# Design review: a nanobody against acylphosphatase

An arginine on a helix of acylphosphatase from Actinomycetota lay in the middle of this site, with another arginine on each side. All structures and outcomes below were computed by a predictive model, and none was measured at the bench.

Target sequence: MAVRRRVLVSGRVQGVFFREACRRRAEGEGVAGAIRNLPDGRVEASFEGDPDAVRRLVVWCRSGPPSATVEELEEIEEDPIGETGFRVL

Starting nanobody: QVKLEESGGGLVQAGGSLRLSCAASGSTFSILIVGWFRQAPGKEREFVADIITRTGKTYYADSVKGRFTIYRDNYKNTVYLQMNSLKPEDTAVYYCNALLKNDPNEYWGQGTQVTVSS

Modelled complex:
Amino acid sequence: MAVRRRVLVSGRVQGVFFREACRRRAEGEGVAGAIRNLPDGRVEASFEGDPDAVRRLVVWCRSGPPSATVEELEEIEEDPIGETGFRVL
Amino acid sequence: QVKLEESGGGLVQAGGSLRLSCAASGSTFSILIVGWFRQAPGKEREFVADIITRTGKTYYADSVKGRFTIYRDNYKNTVYLQMNSLKPEDTAVYYCNALLKNDPNEYWGQGTQVTVSS
Repeated sequence: MAVRRRVLVSGRVQGVFFREACRRRAEGEGVAGAIRNLPDGRVEASFEGDPDAVRRLVVWCRSGPPSATVEELEEIEEDPIGETGFRVL
Repeated sequence: QVKLEESGGGLVQAGGSLRLSCAASGSTFSILIVGWFRQAPGKEREFVADIITRTGKTYYADSVKGRFTIYRDNYKNTVYLQMNSLKPEDTAVYYCNALLKNDPNEYWGQGTQVTVSS
């Protein structure tokens, strides 16, 4: 029943509280996964859990926190891996 | 939608304690996380602590770890911030913040002033 999605978020997305805002929403909804800044300036996140909760997180990532400017989001479907907890890397 | 009301701020000497309260009303069933932020004059608003309604898990800024404790009273829809060993650097307006399920907005209280004199 769980789904897993990976997103790659482009734009002005680092240094704008993106990872912490995402952690707050993921932890609140019980979605597992992780989020990190990539060296190329993108943010990468994985979300695993309830399909509706994961969808809401992916949709949230298209806007991000108020200080962010999201220009592009790539979404990749993955098989669930049984991840627990949400980590900020 | 929810309404957040902070209380418990005031003037206290360094080394003292205060307890802030954030009472939530409205669609409180939807609250995912409640947190505290603060803003000192001339500075940007900064994260202090939050608590996840579903699990009770807590997170703290490094500057307040070991001195501040966030906890909630599920019966009263109230989240508290116990602030011990207060320092002049803790002087700020403290804001309660909530995130709700299925709502992209963040909800903020009006703030409560905390002043720590040396």

Numbering runs sequentially along each chain and follows no antibody scheme. The central arginine, target R24, began among binder residues I33, F37, D50, N97 and L99. Each round altered the incumbent, meaning the best design up to that point.

## Round 1: K101P

Binder K101, in CDR3, sat near the like charge of target R56. With proline there, engagement was predicted to be severely impaired. The model found no reliable placement for the variant, so contacts could not explain why removing an apparent repulsion went badly in this design.

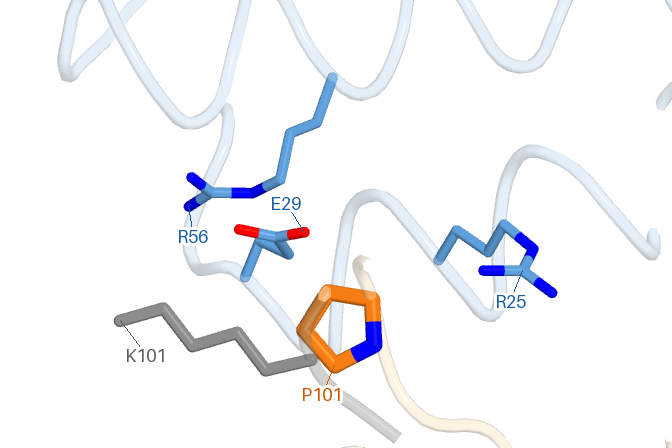
K101P laid onto the earlier pose, with the old side chain gray, the new one orange, and target R25, E29 and R56 blue. Only one of the repeated predictions is pictured each time, with dashes for its possible hydrogen bonds; some don't hold up in repeat predictions, and the text doesn't count them.

## Round 2: G35V

Binder G35, in CDR1, only grazed target R24. Computed binding after the change to valine was much weaker. No dependable complex emerged, perhaps because a branched side chain took up room that the arginine needed.

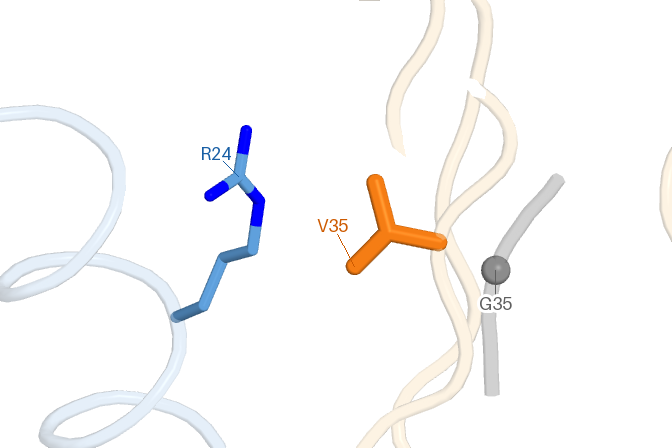
G35V beside target R24.

## Round 3: R54P

Binder R54, in CDR2, brushed the target from E27 through G30. The model suggested that proline greatly hindered recognition, and it could not settle on a binding mode. With so little direct contact to lose, the likelier cause was the backbone: proline restricts its rotation and may have bent the loop.

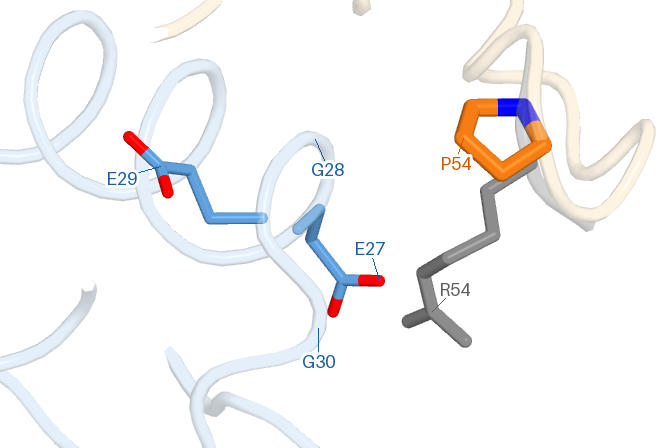
R54P laid onto the earlier pose, with target E27, G28, E29 and G30.

## Round 4: I33E and D103E

In CDR1, binder I33 rested against target R24, while D103 in CDR3 made a backbone hydrogen bond with target R25. With glutamate at both positions, the design was expected to finish far behind the incumbent. Its placement was uncertain, and neither change could be blamed alone. Offering acids to an arginine-rich surface was apparently not enough.

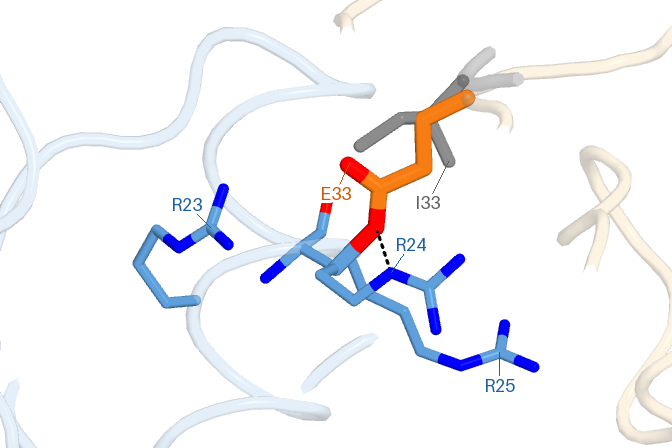
I33E near target R23, R24 and R25.

## Round 5: L100E

Binder L100, in CDR3, made only glancing contact with target R25. Glutamate there made the nanobody a looser predicted partner, and the starting design remained the incumbent. No trustworthy arrangement was available to explain the loss, though the leucine may have supported its own loop.

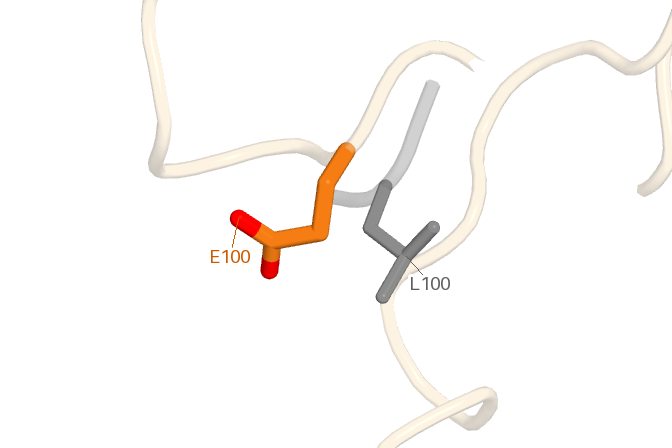
L100E, with no target residue close enough to be drawn.

## Round 6: I33N

This change put asparagine in place of binder I33, which offered target R24 only a nonpolar surface. By the model's account, it likely enhanced binding greatly, and the variant became the incumbent.

N33 still lay against R24 but also hydrogen-bonded to it, including to its backbone. Binder D50 gained packing against R24, and L99 against target R25. Asparagine is close to isoleucine in size, and its amide can both donate and accept hydrogen bonds, so it probably satisfied polar groups without crowding them.

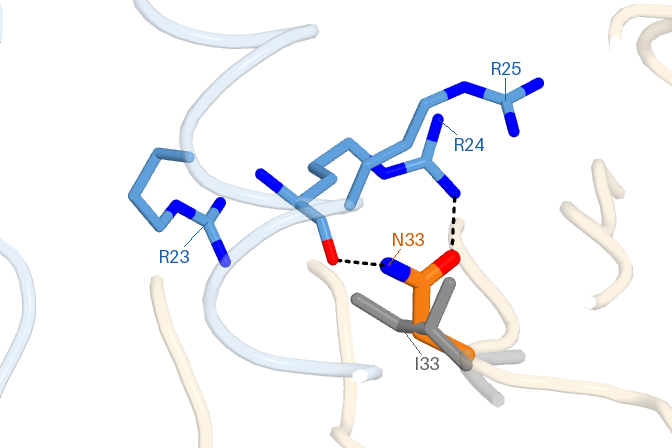
I33N near target R23, R24 and R25.

## Round 7: N33W and K57R

Binder N33 hydrogen-bonded to target R24, and K57 in CDR2 formed a salt bridge with target E27. Once the binder took on tryptophan and arginine, respectively, its modelled engagement was badly impaired. No credible docking remained. Arginine kept the positive charge, making the bulky indole the more natural suspect, but the changes were not separated.

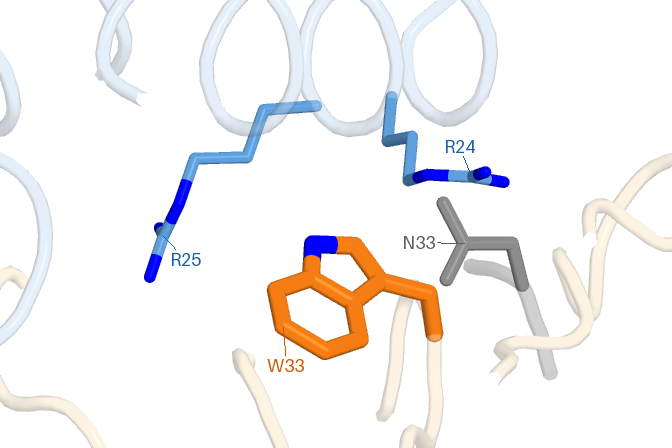
N33W with target R24 and R25.

## Round 8: D50Y and L99Q

Binder D50, in CDR2, formed salt bridges with target R23 and R24, and L99 in CDR3 leaned on R24 and R25. Predicted binding after the two changes was far weaker, with no well-defined complex. Tyrosine removed a complementary charge and glutamine made a nonpolar contact polar, so either or both could have been responsible.

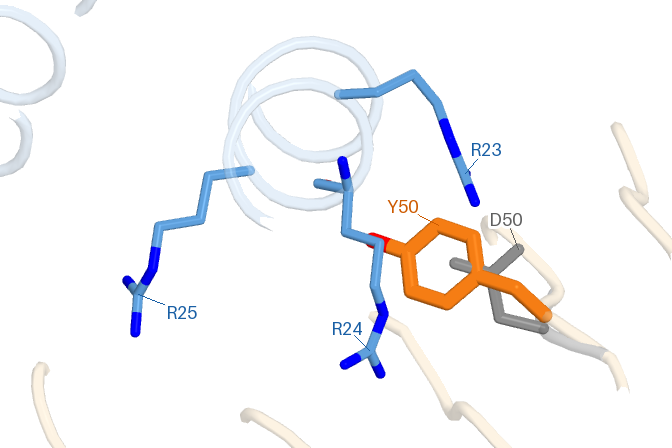
D50Y laid onto the earlier pose, with target R23, R24 and R25.

## Round 9: N33Y

Tyrosine replaced binder N33, the amide bonded to target R24, with nothing else altered. The model suggested that this strongly hindered recognition, and it could not place the nanobody reliably. Although tyrosine can hydrogen-bond, its ring was probably too large here, a reading consistent with the tryptophan variant.

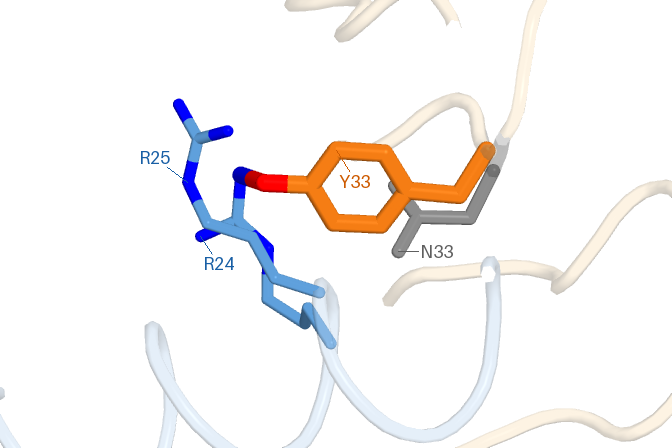
N33Y with target R24 and R25.

## Round 10: Y59R

Binder Y59, in CDR2, lay across target R23 and E27 and hydrogen-bonded to E27. The arginine variant was predicted to come out behind the incumbent.

R59 formed a salt bridge with target E20 and still touched R23, but it gave up E27 and brought positive charge close to R23. Binder L100 and N105 gained backbone hydrogen bonds with target R25, and K101 settled against target R56. Meanwhile N33 lost its bond to the R24 backbone, and D50 its packing on R24. The repulsion and the losses seemingly outweighed the gains.

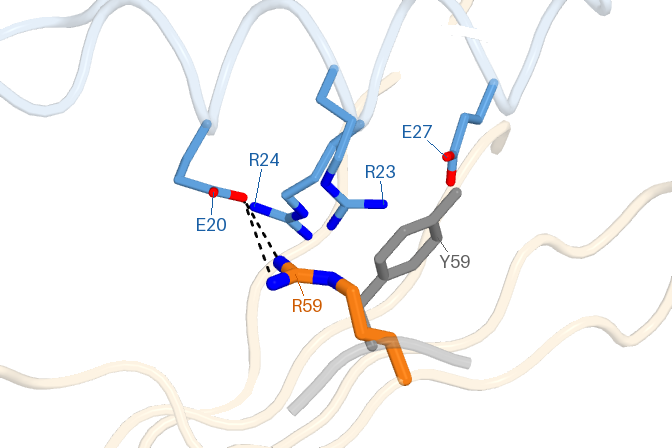
Y59R among target E20, R23, R24 and E27.

## Round 11: L32Q

Binder L32, in CDR1, covered target G28 and E29. With glutamine engineered in, the target was expected to find the nanobody a looser partner.

Q32 retained only the G28 contact, and neighbouring N33 lost packing and a hydrogen bond with target R24. Binder K101 no longer sat near target R56, but that relief did not compensate. Glycine leaves a helix surface exposed, and a nonpolar side chain there may have helped hold N33 in position.

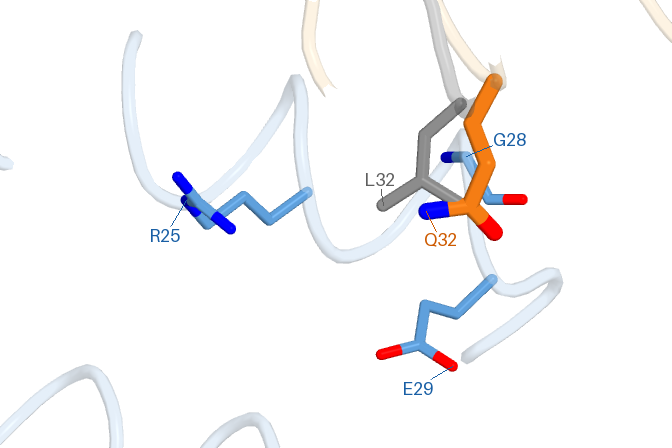
L32Q with target R25, G28 and E29.

## Round 12: D50N

Binder D50, salt-bridged to target R23 and R24, became asparagine. According to the model, this likely diminished binding sharply, and no convincing complex formed. Because asparagine has nearly the shape of aspartate but is neutral, the result pointed to the negative charge as the important feature.

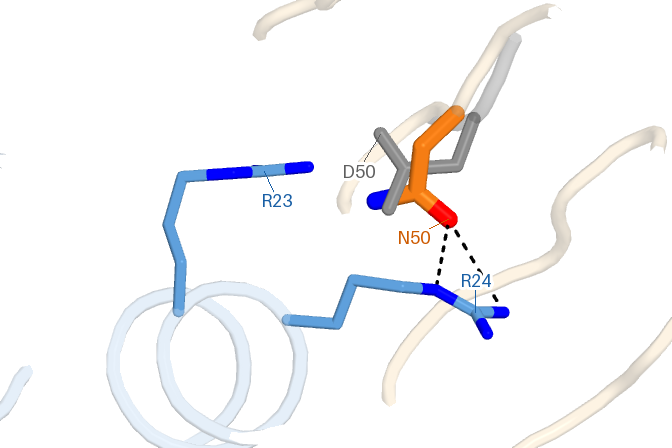
D50N beside target R23 and R24.

## Round 13: L32I

Binder L32, resting on target G28 and E29, was exchanged for its isomer isoleucine. Engagement was predicted to be enhanced, and L32I joined I33N in the incumbent.

I32 packed against G28 alone, while binder R54 gained a hydrogen bond to the backbone of target E27. Glutamine had also let go of E29, so that contact could not account for the opposite outcomes. Isoleucine stayed nonpolar and branched closer to the backbone, which may have seated the loops better on the helix.

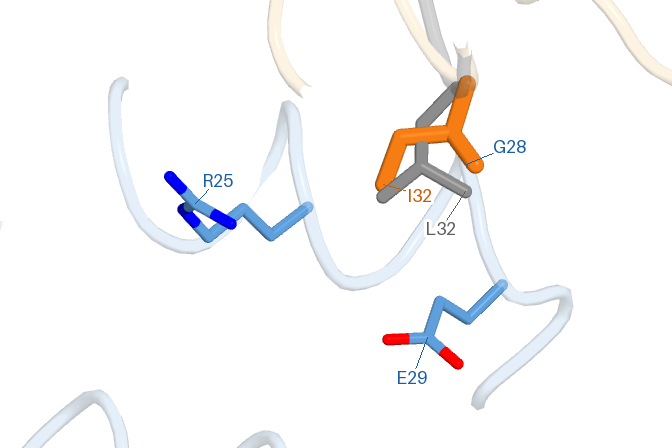
L32I with target R25, G28 and E29.

## Round 14: T53S and K101P

Binder T53, in CDR2, had no consistent contact with the target, and K101 lay near the positive charge of target R56. Computed binding after the pair of changes was stronger, and both were carried forward.

S53 likewise stayed off the target. P101 shed the repulsion and packed against target E29. Binder L100 gained a backbone hydrogen bond with target R25, while N102 lost its bond to R56. K101P alone had fared very poorly in the starting design, so its effect apparently depended on I33N, L32I, T53S or some combination. Neither change in this round could take sole credit.

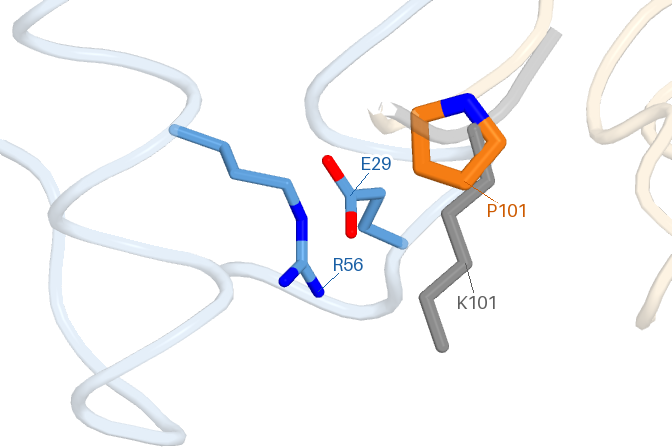
K101P with target E29 and R56.

## Round 15: P104I

Binder P104, in CDR3, made a backbone hydrogen bond with target R25. The isoleucine variant was predicted to finish about level with the incumbent and was not adopted. I104 kept the bond and added packing against target W60. The main-chain interaction probably mattered more than the side chain did.

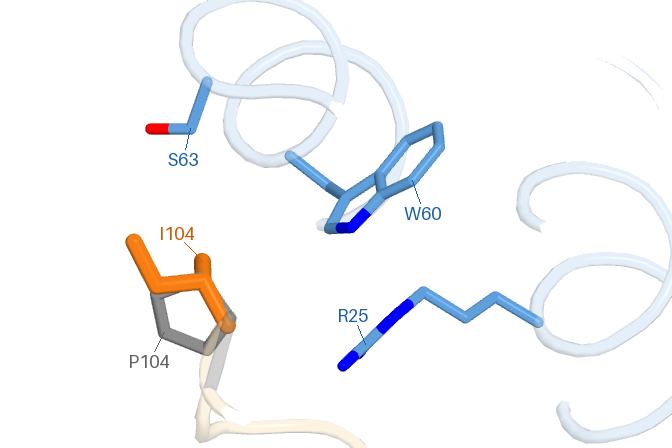
P104I with target R25, W60 and S63.

## Round 16: L99I

Binder L99 lay along target R24 and R25. Isoleucine there left the target with a looser partner in the model. I99 touched the same arginines, but adjacent L100 lost its backbone hydrogen bond with R25. Branching nearer the main chain may have nudged CDR3 out of alignment.

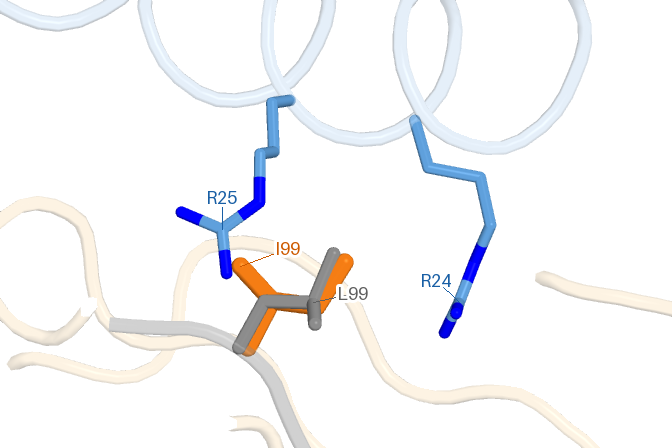
L99I beside target R24 and R25.

## Round 17: N97M and N102I

In CDR3, binder N97 hydrogen-bonded to target R24, and N102 scarcely reached target R56. The model indicated that methionine and isoleucine at these positions likely diminished binding by a wide margin.

M97 merely skimmed R24, and I102 remained marginal at R56. Binder N33 lost its hydrogen bonding to R24, and framework F37 came away from target F17, although P101 gained a backbone hydrogen bond with R56. The damage around R24 suggested N97M as the main cause, but it was not tried alone.

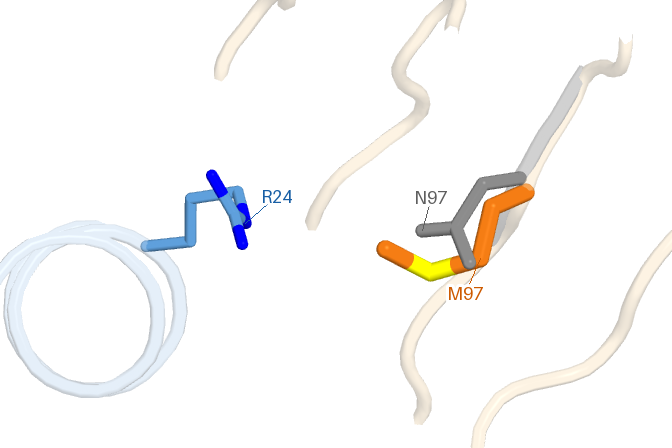
N97M beside target R24.

## Round 18: Y59I

Isoleucine replaced binder Y59, which spanned target R23 and E27 and hydrogen-bonded to the latter. Predicted engagement was heavily impaired, and the incumbent stood. I59 touched only R23. Arginine had also abandoned E27, suggesting that tyrosine's reach and hydroxyl were what suited this position.

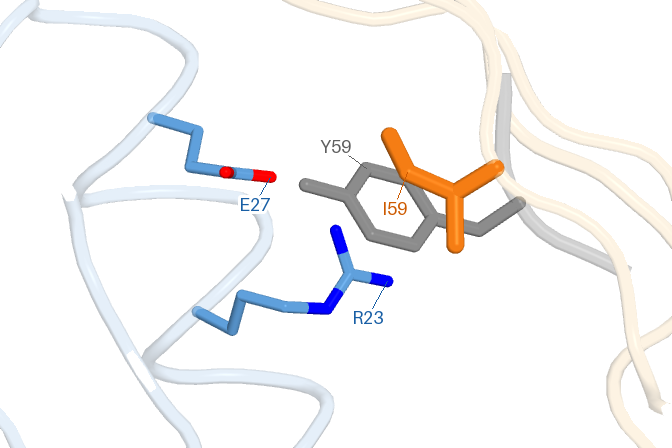
Y59I with target R23 and E27.

## The resulting design: L32I, I33N, T53S and K101P

The best design overall came from round 14. It was predicted to bind far better than the starting nanobody, and its interface was modelled with confidence.

Final sequence: QVKLEESGGGLVQAGGSLRLSCAASGSTFSIINVGWFRQAPGKEREFVADIISRTGKTYYADSVKGRFTIYRDNYKNTVYLQMNSLKPEDTAVYYCNALLPNDPNEYWGQGTQVTVSS

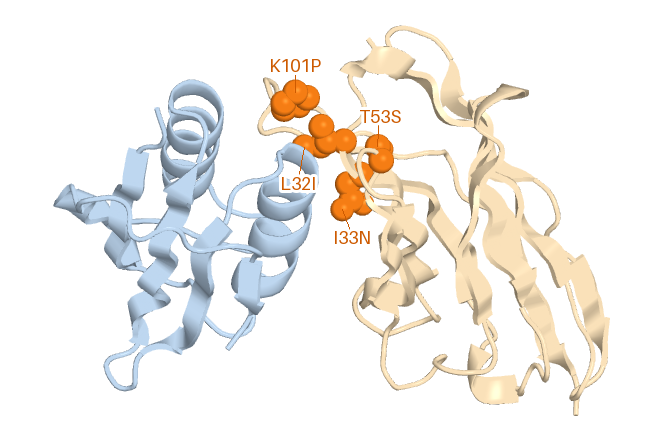
The whole final complex, with the target pale blue, the binder pale orange and the side chains that differ from the start as orange spheres.

## What this target wanted

Above all, the predictions favored a close-fitting polar surround for target R24. On the binder, that meant a negative charge at D50, shared with target R23, and compact amides at N33 and probably N97. F37 and L99 supplied packing, and G35 appeared to leave necessary room.

Along the helix, they favored binder Y59, K57 and I52 around target E27, with nonpolar I32 over G28 and R54 against G28 through G30. CDR3 held target R25 through backbone hydrogen bonds at L100, D103 and P104, and position 104 also tolerated isoleucine. Framework F37 and F47 met target F17. Binder P101, against target E29, was favored only alongside the other retained changes.

The predictions argued against neutralizing binder position 50, adding bulk at 33 or 35, and giving up the E27 contact at 59. They also disfavored proline at 54, glutamine at 32, isoleucine at 99 and glutamate at 100. New contacts at the rim did not make up for disturbed hydrogen bonding at target R24.